The target is a protein-L-isoaspartate carboxylmethyltransferase from Microbacterium, or possibly one domain of it.

Target sequence: MPVRKLLDRQTLAQWLDEFLARGYLTGSEIRVLDQEDDQDPDTGLIVVDLSRANTISYLQPITGGEGTWKVTMEPREAVIELGAADLVNLGHEVTVLGSLLCFLESKSRILLAQAR

Starting minibinder, 69 residues: SLSEDEKFILRALPRFNKVYDKAKEPMEAALAADPETVKTPAYKLFSRRGKLKRILEKNFAAASKKRNQ

A model of the two together, with the target as the first chain:
Amino acid sequence: MPVRKLLDRQTLAQWLDEFLARGYLTGSEIRVLDQEDDQDPDTGLIVVDLSRANTISYLQPITGGEGTWKVTMEPREAVIELGAADLVNLGHEVTVLGSLLCFLESKSRILLAQAR
Amino acid sequence: SLSEDEKFILRALPRFNKVYDKAKEPMEAALAADPETVKTPAYKLFSRRGKLKRILEKNFAAASKKRNQ
């Protein structure tokens, strides 16, 4: 069973809530949206606004990757310039996003193991 | 008042649209000139961006409809 078919919007919303409940402080800049994929219409999409990097990003499982995930960061419309504090804060946001990817991979691998 | 999804999309969609709109006319011209354009990496990226644009728009519309119920 493909991982994408197991990863509906409700499941991703529950996993994101669990991740955030562990105390990761990233605010309301992460949303689970409906992807409306013709092949997998109930599949959710995790969308992230990295405002300090001025980029819209999203997290998806890698097709055929056995529970691995990737982040895609879309092109910016403009140059960004950051002072030291903002750069440190962006580093924290990216670190939290990396932790979220690890968390999603762990949850996905457990789900795949149970589906065998 | 707007839902959290609507607020997020209103911040995100204009920035995404600016990048997408700049690429649209050249890509349509390339496709008109050579139908094999659909097989190129550049077209595949553009097509993916169009899909993401539609995802954002549809989620905004769905959230707006729910808010008005």

The site spans several strands of the target and nearby loops. It combines largely nonpolar side chains (L33, L45, V47, I56, Y58, P75) with acidic ones (E29, D34, E36, D49, E74, E77) and a few arginines. The binder meets it with helices 1 and 3. All structures and binding effects here are computed, with none measured. Each round mutates the baseline, the best design so far.

## Round 1: D5Q

With D5Q, predicted binding is essentially unchanged. Binder D5, early in helix 1, forms salt bridges with target R9 and R31, whereas glutamine rests against target L33. The charge pairing appears dispensable, and the starting design remains the baseline.

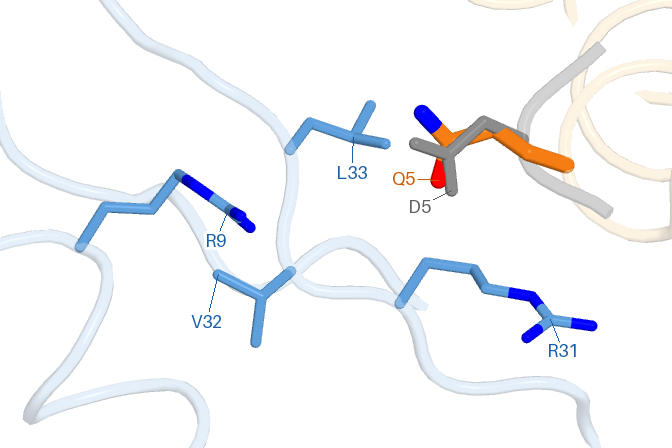
D5Q beside target R9, R31, V32 and L33, with the old side chain gray, the new one orange and target residues blue. Each close-up shows one of several predicted models, with close polar atoms joined by dashes; the discussion ignores those that don't recur across predictions.

## Round 2: A12L

A12L improves predicted binding and joins the baseline. On helix 1, alanine reaches only target I56, while leucine also reaches D49. Binder R15 gains contact with target I56, and binder F8 loses target D49. The longer side chain probably fills space that alanine leaves empty.

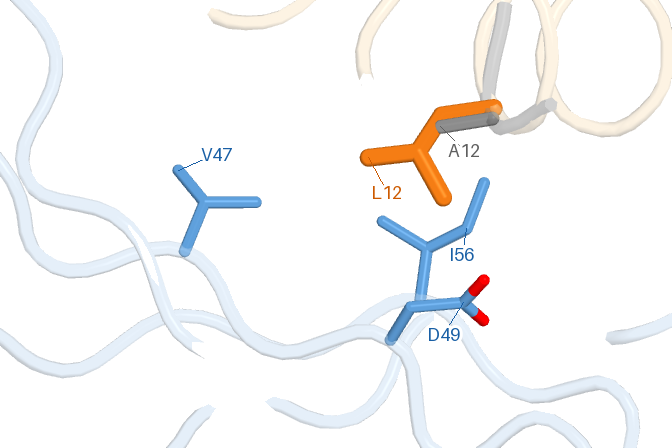
A12L with target V47, D49 and I56.

## Round 3: N59L

N59L brings a large predicted loss and is dropped. Binder N59, on helix 3, lies against target L33 and D34 and hydrogen-bonds to the D34 backbone. Leucine's side chain cannot make that bond, a plausible cause, though the variant cannot be placed reliably on the target.

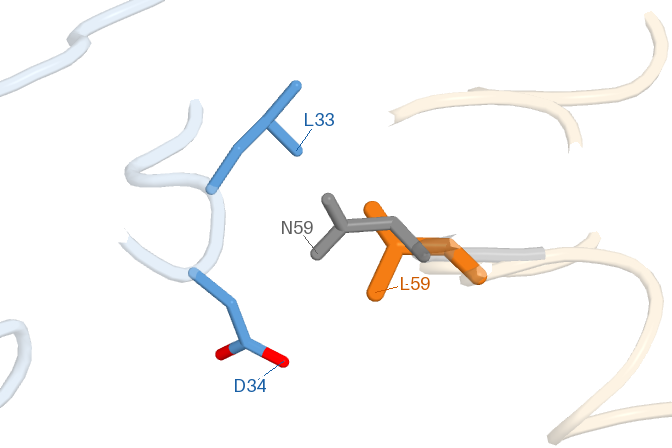
N59L near target L33 and D34.

## Round 4: L12S

The predicted effect of L12S is negative, so leucine stays. Serine only grazes target D49 and I56, which leucine sits against. Binder R15 also loses target I56, and binder I55 loses target L45. A small polar residue seems to leave this spot underfilled.

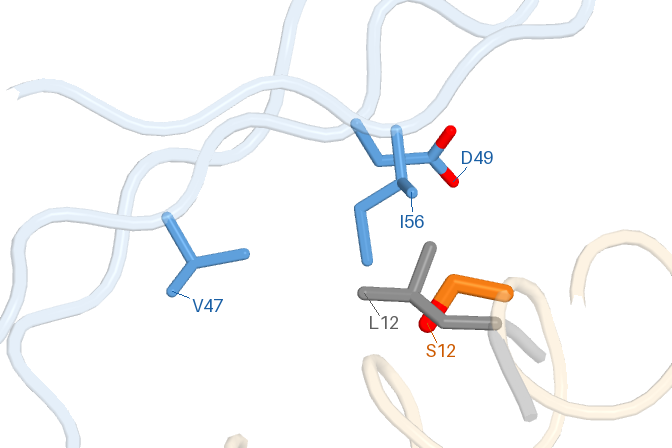
L12S facing target V47, D49 and I56.

## Round 5: F60Y

F60Y is predicted to be harmless but offers no advantage, and the baseline stands. Neither ring at this helix 3 position keeps contact with the target. Elsewhere, binder K18 gains a salt bridge to target E77, while binder R48 and R58's predecessor in sequence position, K58, lose theirs to target E74 and E36.

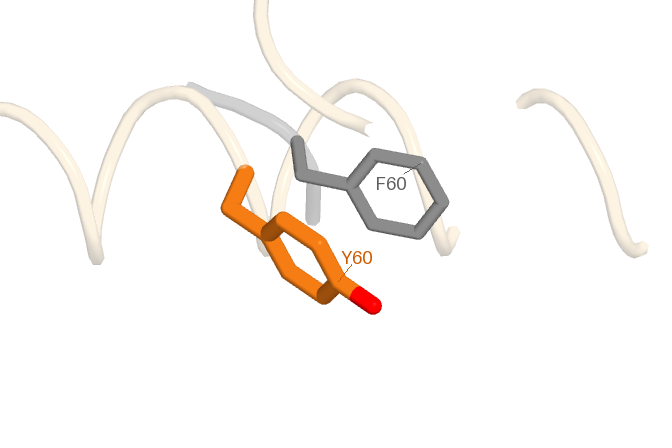
F60Y, with no target residue near enough to draw.

## Round 6: R49M

R49M gives a predicted gain and is carried forward. The helix 3 arginine pairs with target E74 and leans on P75. Methionine keeps only the proline contact, and binder R48 loses its hydrogen bond to target Y58. Lost contacts do not explain a gain, but a nonpolar chain may suit the proline better and cost less to remove from water.

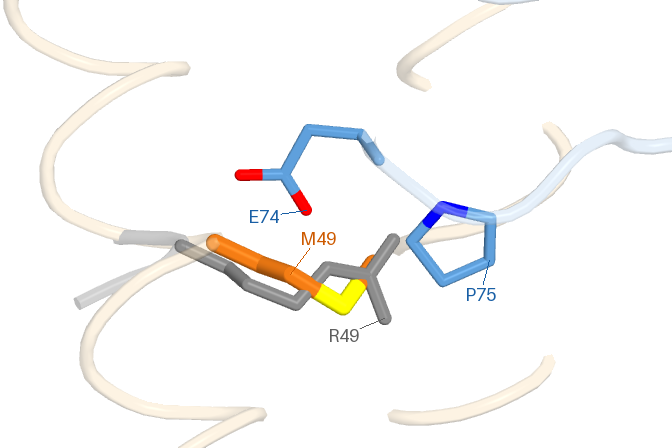
R49M alongside target E74 and P75.

## Round 7: F8E

Predicted binding is sharply reduced by F8E, which is set aside. Binder F8, on helix 1, lies across target E29, R31 and V47, while the variant has no dependable bound arrangement. Glutamate removes the ring and would put negative charge near target E29 and D49, both likely costs.

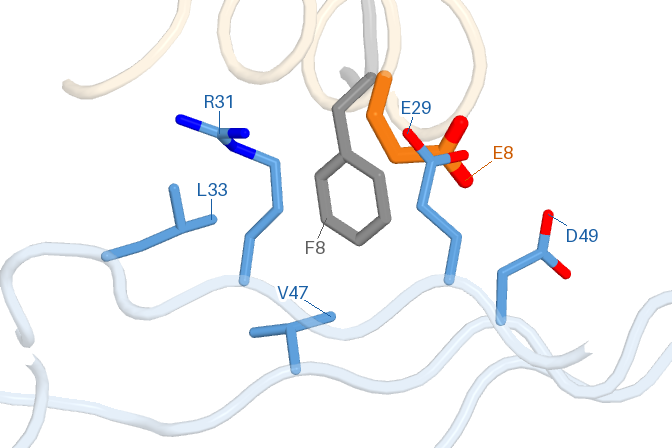
F8E overlaid on the baseline pose, with target E29, R31, L33, V47 and D49.

## Round 8: L12Y

L12Y is predicted to be very harmful and is not kept. Tyrosine retains target D49 and I56, adds V47 and hydrogen-bonds to the S57 backbone. Farther away, binder V19 loses target R76 and binder L52 loses target E74. The rigid ring may be too bulky, shifting how the helices sit.

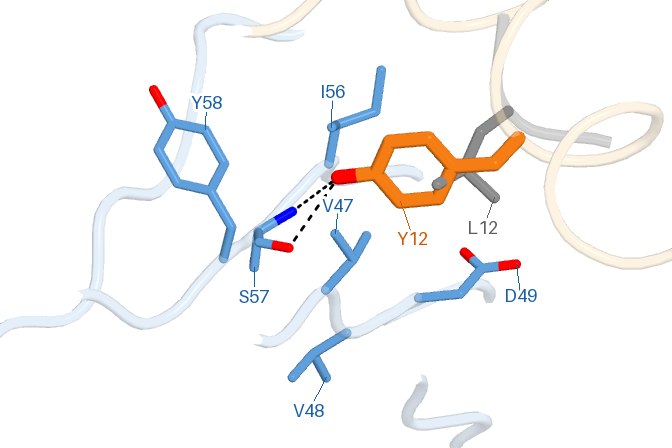
L12Y among target V47, V48, D49, I56, S57 and Y58.

## Round 9: L12F+K51I+R54D

L12F+K51I+R54D produces a large predicted loss, leaving the baseline as it is. Beforehand, binder L12 meets target D49 and I56, while on helix 3 binder K51 skims target Q35 and binder R54 has no lasting partner. The variant's placement is too uncertain to read. An oversized ring at position 12 would fit the tyrosine result, but no mutation is isolated here.

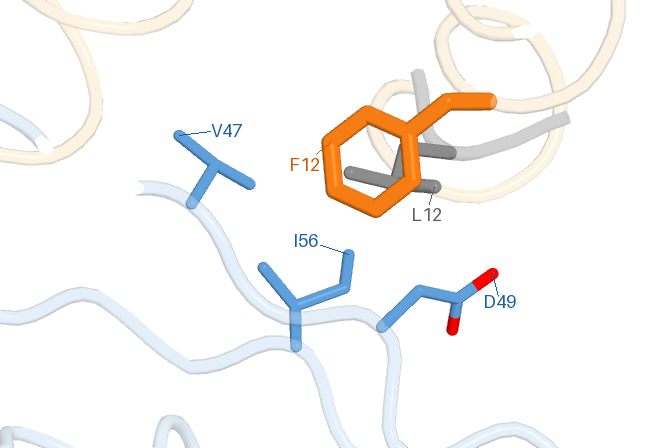
L12F with target V47, D49 and I56.

## Round 10: R11N

R11N leaves predicted binding about the same and is not adopted. This helix 1 position trades a salt bridge with target E29 for a hydrogen bond to target D49, and binder R48 gains contact with target Y58. One polar interaction may substitute for the other.

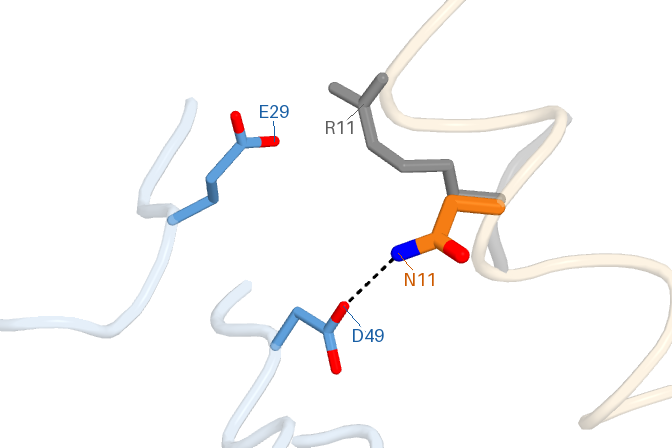
R11N near target E29 and D49.

## Round 11: F8I

F8I reduces predicted binding, so phenylalanine stays. Isoleucine still meets target E29 and R31 but exchanges V47 for D49. New contacts nearby, including a salt bridge from binder R11 to target D49, apparently do not compensate. Together with F8E, this suggests that the broad, flat ring matters beyond simply being nonpolar.

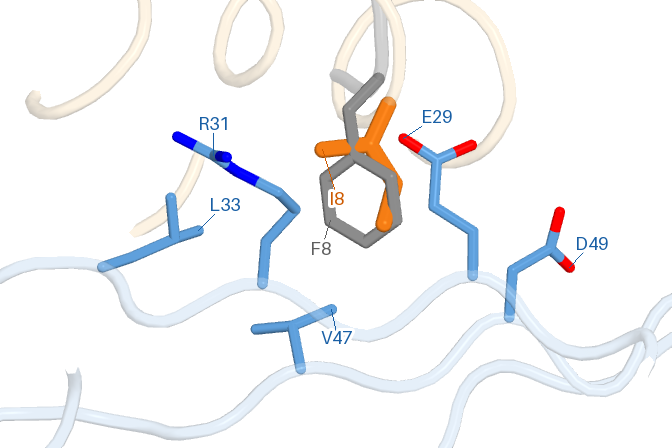
F8I against target E29, R31, L33, V47 and D49.

## Round 12: R15V

The predicted effect of R15V is strongly negative, and arginine is retained. From helix 1, binder R15 forms a salt bridge with target D49, hydrogen-bonds to N54 and touches I56 and E77. Valine merely contacts N54. Binder R11 and K22 gain salt bridges to target D49 and E77, but these seem a poor substitute for one long side chain linking several partners.

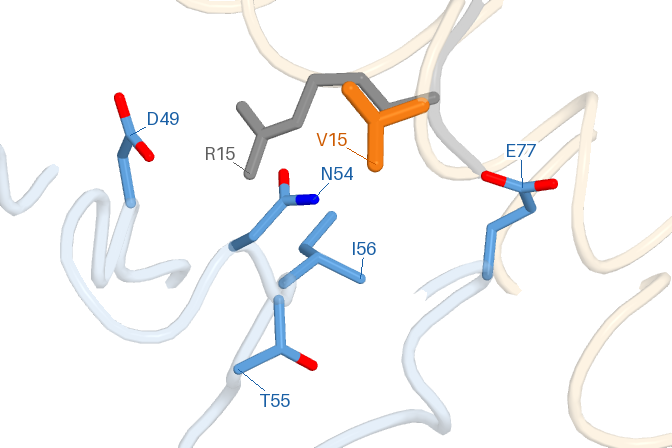
R15V with target D49, N54, T55, I56 and E77.

## Round 13: R11Q+L12Q+I55N

R11Q+L12Q+I55N gives a predicted loss and is discarded. Binder Q11 lacks the salt bridge to target E29. Binder Q12 keeps leucine's partners and hydrogen-bonds to target D49. On helix 3, binder N55 keeps target Q35 and L45 and adds a hydrogen bond to the E36 backbone. Burying polar groups may cost more than the new bonds return, though the three effects cannot be separated.

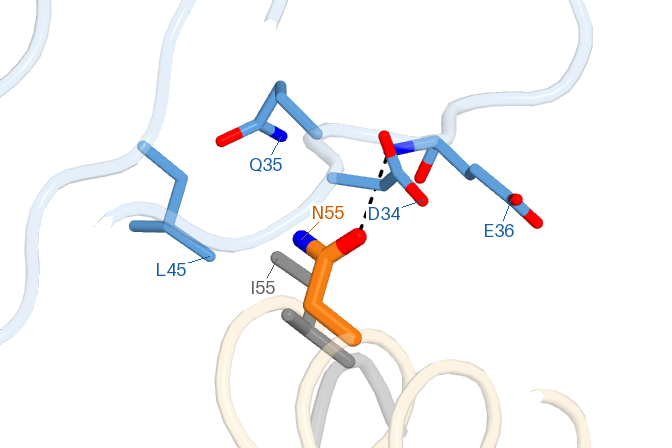
I55N beside target D34, Q35, E36 and L45.

## Round 14: F16L

F16L is predicted to be helpful and enters the baseline. The helix 1 phenylalanine contacts target I56 and E74, whereas leucine just brushes I56. The contacts do not account for the gain, although less bulk might let neighboring residues settle better.

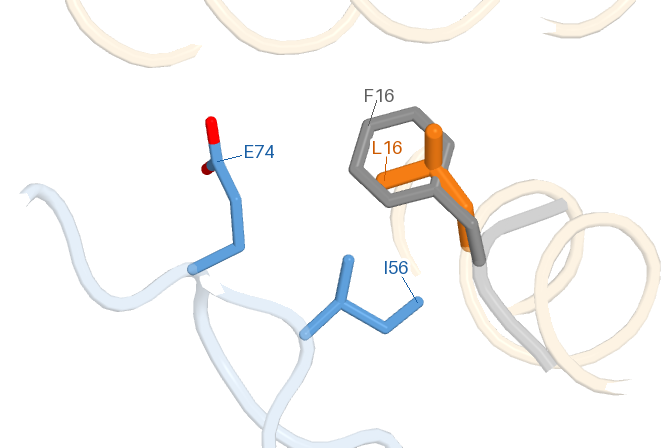
F16L near target I56 and E74.

## Round 15: E25A+L45V+K58R

Predicted binding is improved by E25A+L45V+K58R, and all three are carried forward. Binder position 25, on helix 1, has no persistent target contact either way, and binder position 45, on helix 3, keeps touching target P75. Binder K58 scarcely reaches target E36, but arginine forms a salt bridge with it and hydrogen-bonds to the Q35 and E36 backbone. Those bonds may contribute, but the gain belongs to the set.

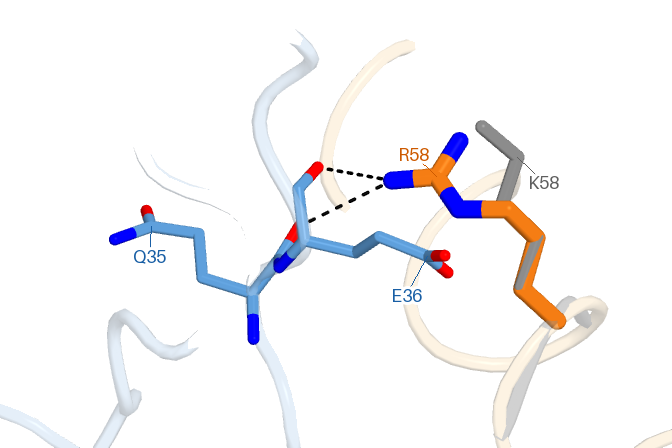
K58R with target Q35 and E36.

## Round 16: V19R

V19R has a negative predicted effect, and the baseline holds. The helix 1 valine nestles against target P75, R76 and E77. Arginine adds a salt bridge to target E74 and a hydrogen bond to the P75 backbone, but gives up R76. Binder V45 and M49 lose target P75, and binder R15 loses target E77, suggesting that the long chain disturbs the fit around this loop.

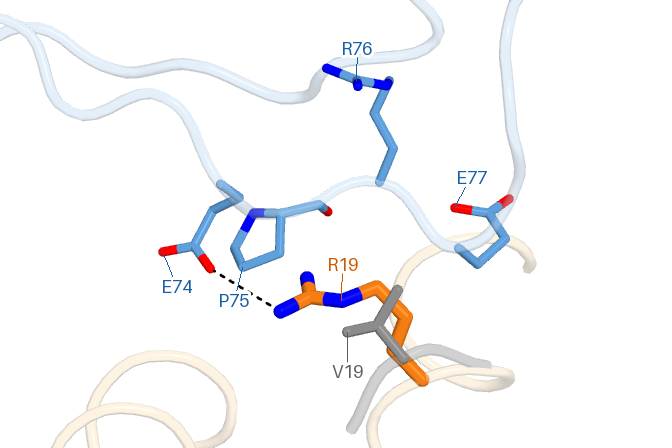
V19R beside target E74, P75, R76 and E77.

## The best design and what the target wants

The top-ranked variant carries A12L+F16L+E25A+L45V+R49M+K58R. Its predicted binding is greatly improved over the start, and its interface is modelled with confidence.

Final sequence: SLSEDEKFILRLLPRLNKVYDKAKAPMEAALAADPETVKTPAYKVFSRMGKLKRILERNFAAASKKRNQ

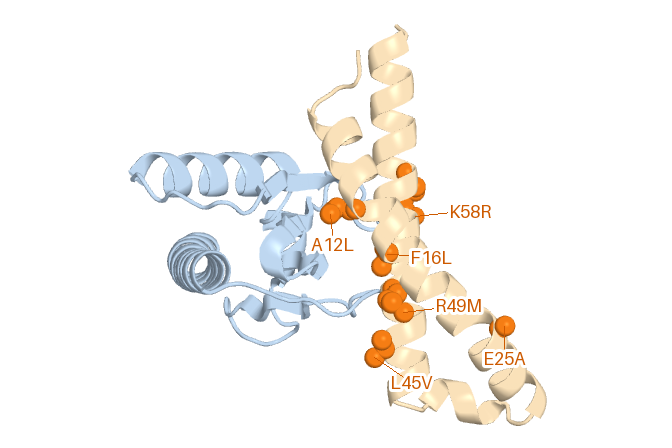
The final complex, with the target pale blue, the binder pale orange and side chains that differ from the start as orange spheres.

On binder helix 1, the predictions favor an aromatic ring at position 8 over target V47, a medium-sized aliphatic residue at 12 against target D49 and I56, and arginine at 15 linking target D49 and N54. They prefer leucine to phenylalanine at 16, and valine to arginine at 19.

On helix 3, they favor methionine at 49 beside target P75 and asparagine at 59 bonding to the target D34 backbone. Arginine at 58 reaches target E36, though it is supported only as part of a combination. Binder L52 and I55 supply nonpolar contact with target Y58 and L45, while binder positions 5, 11 and 60 tolerate the single mutations tried.

The predictions argue against replacing binder F8 with an acid or a branched aliphatic residue, putting a very small residue or a bulky ring at 12, and making 15 or 59 nonpolar. Despite this site's many acidic residues, they do not reliably reward extra salt bridges or hydrogen bonds, especially where these come at the expense of nonpolar fit.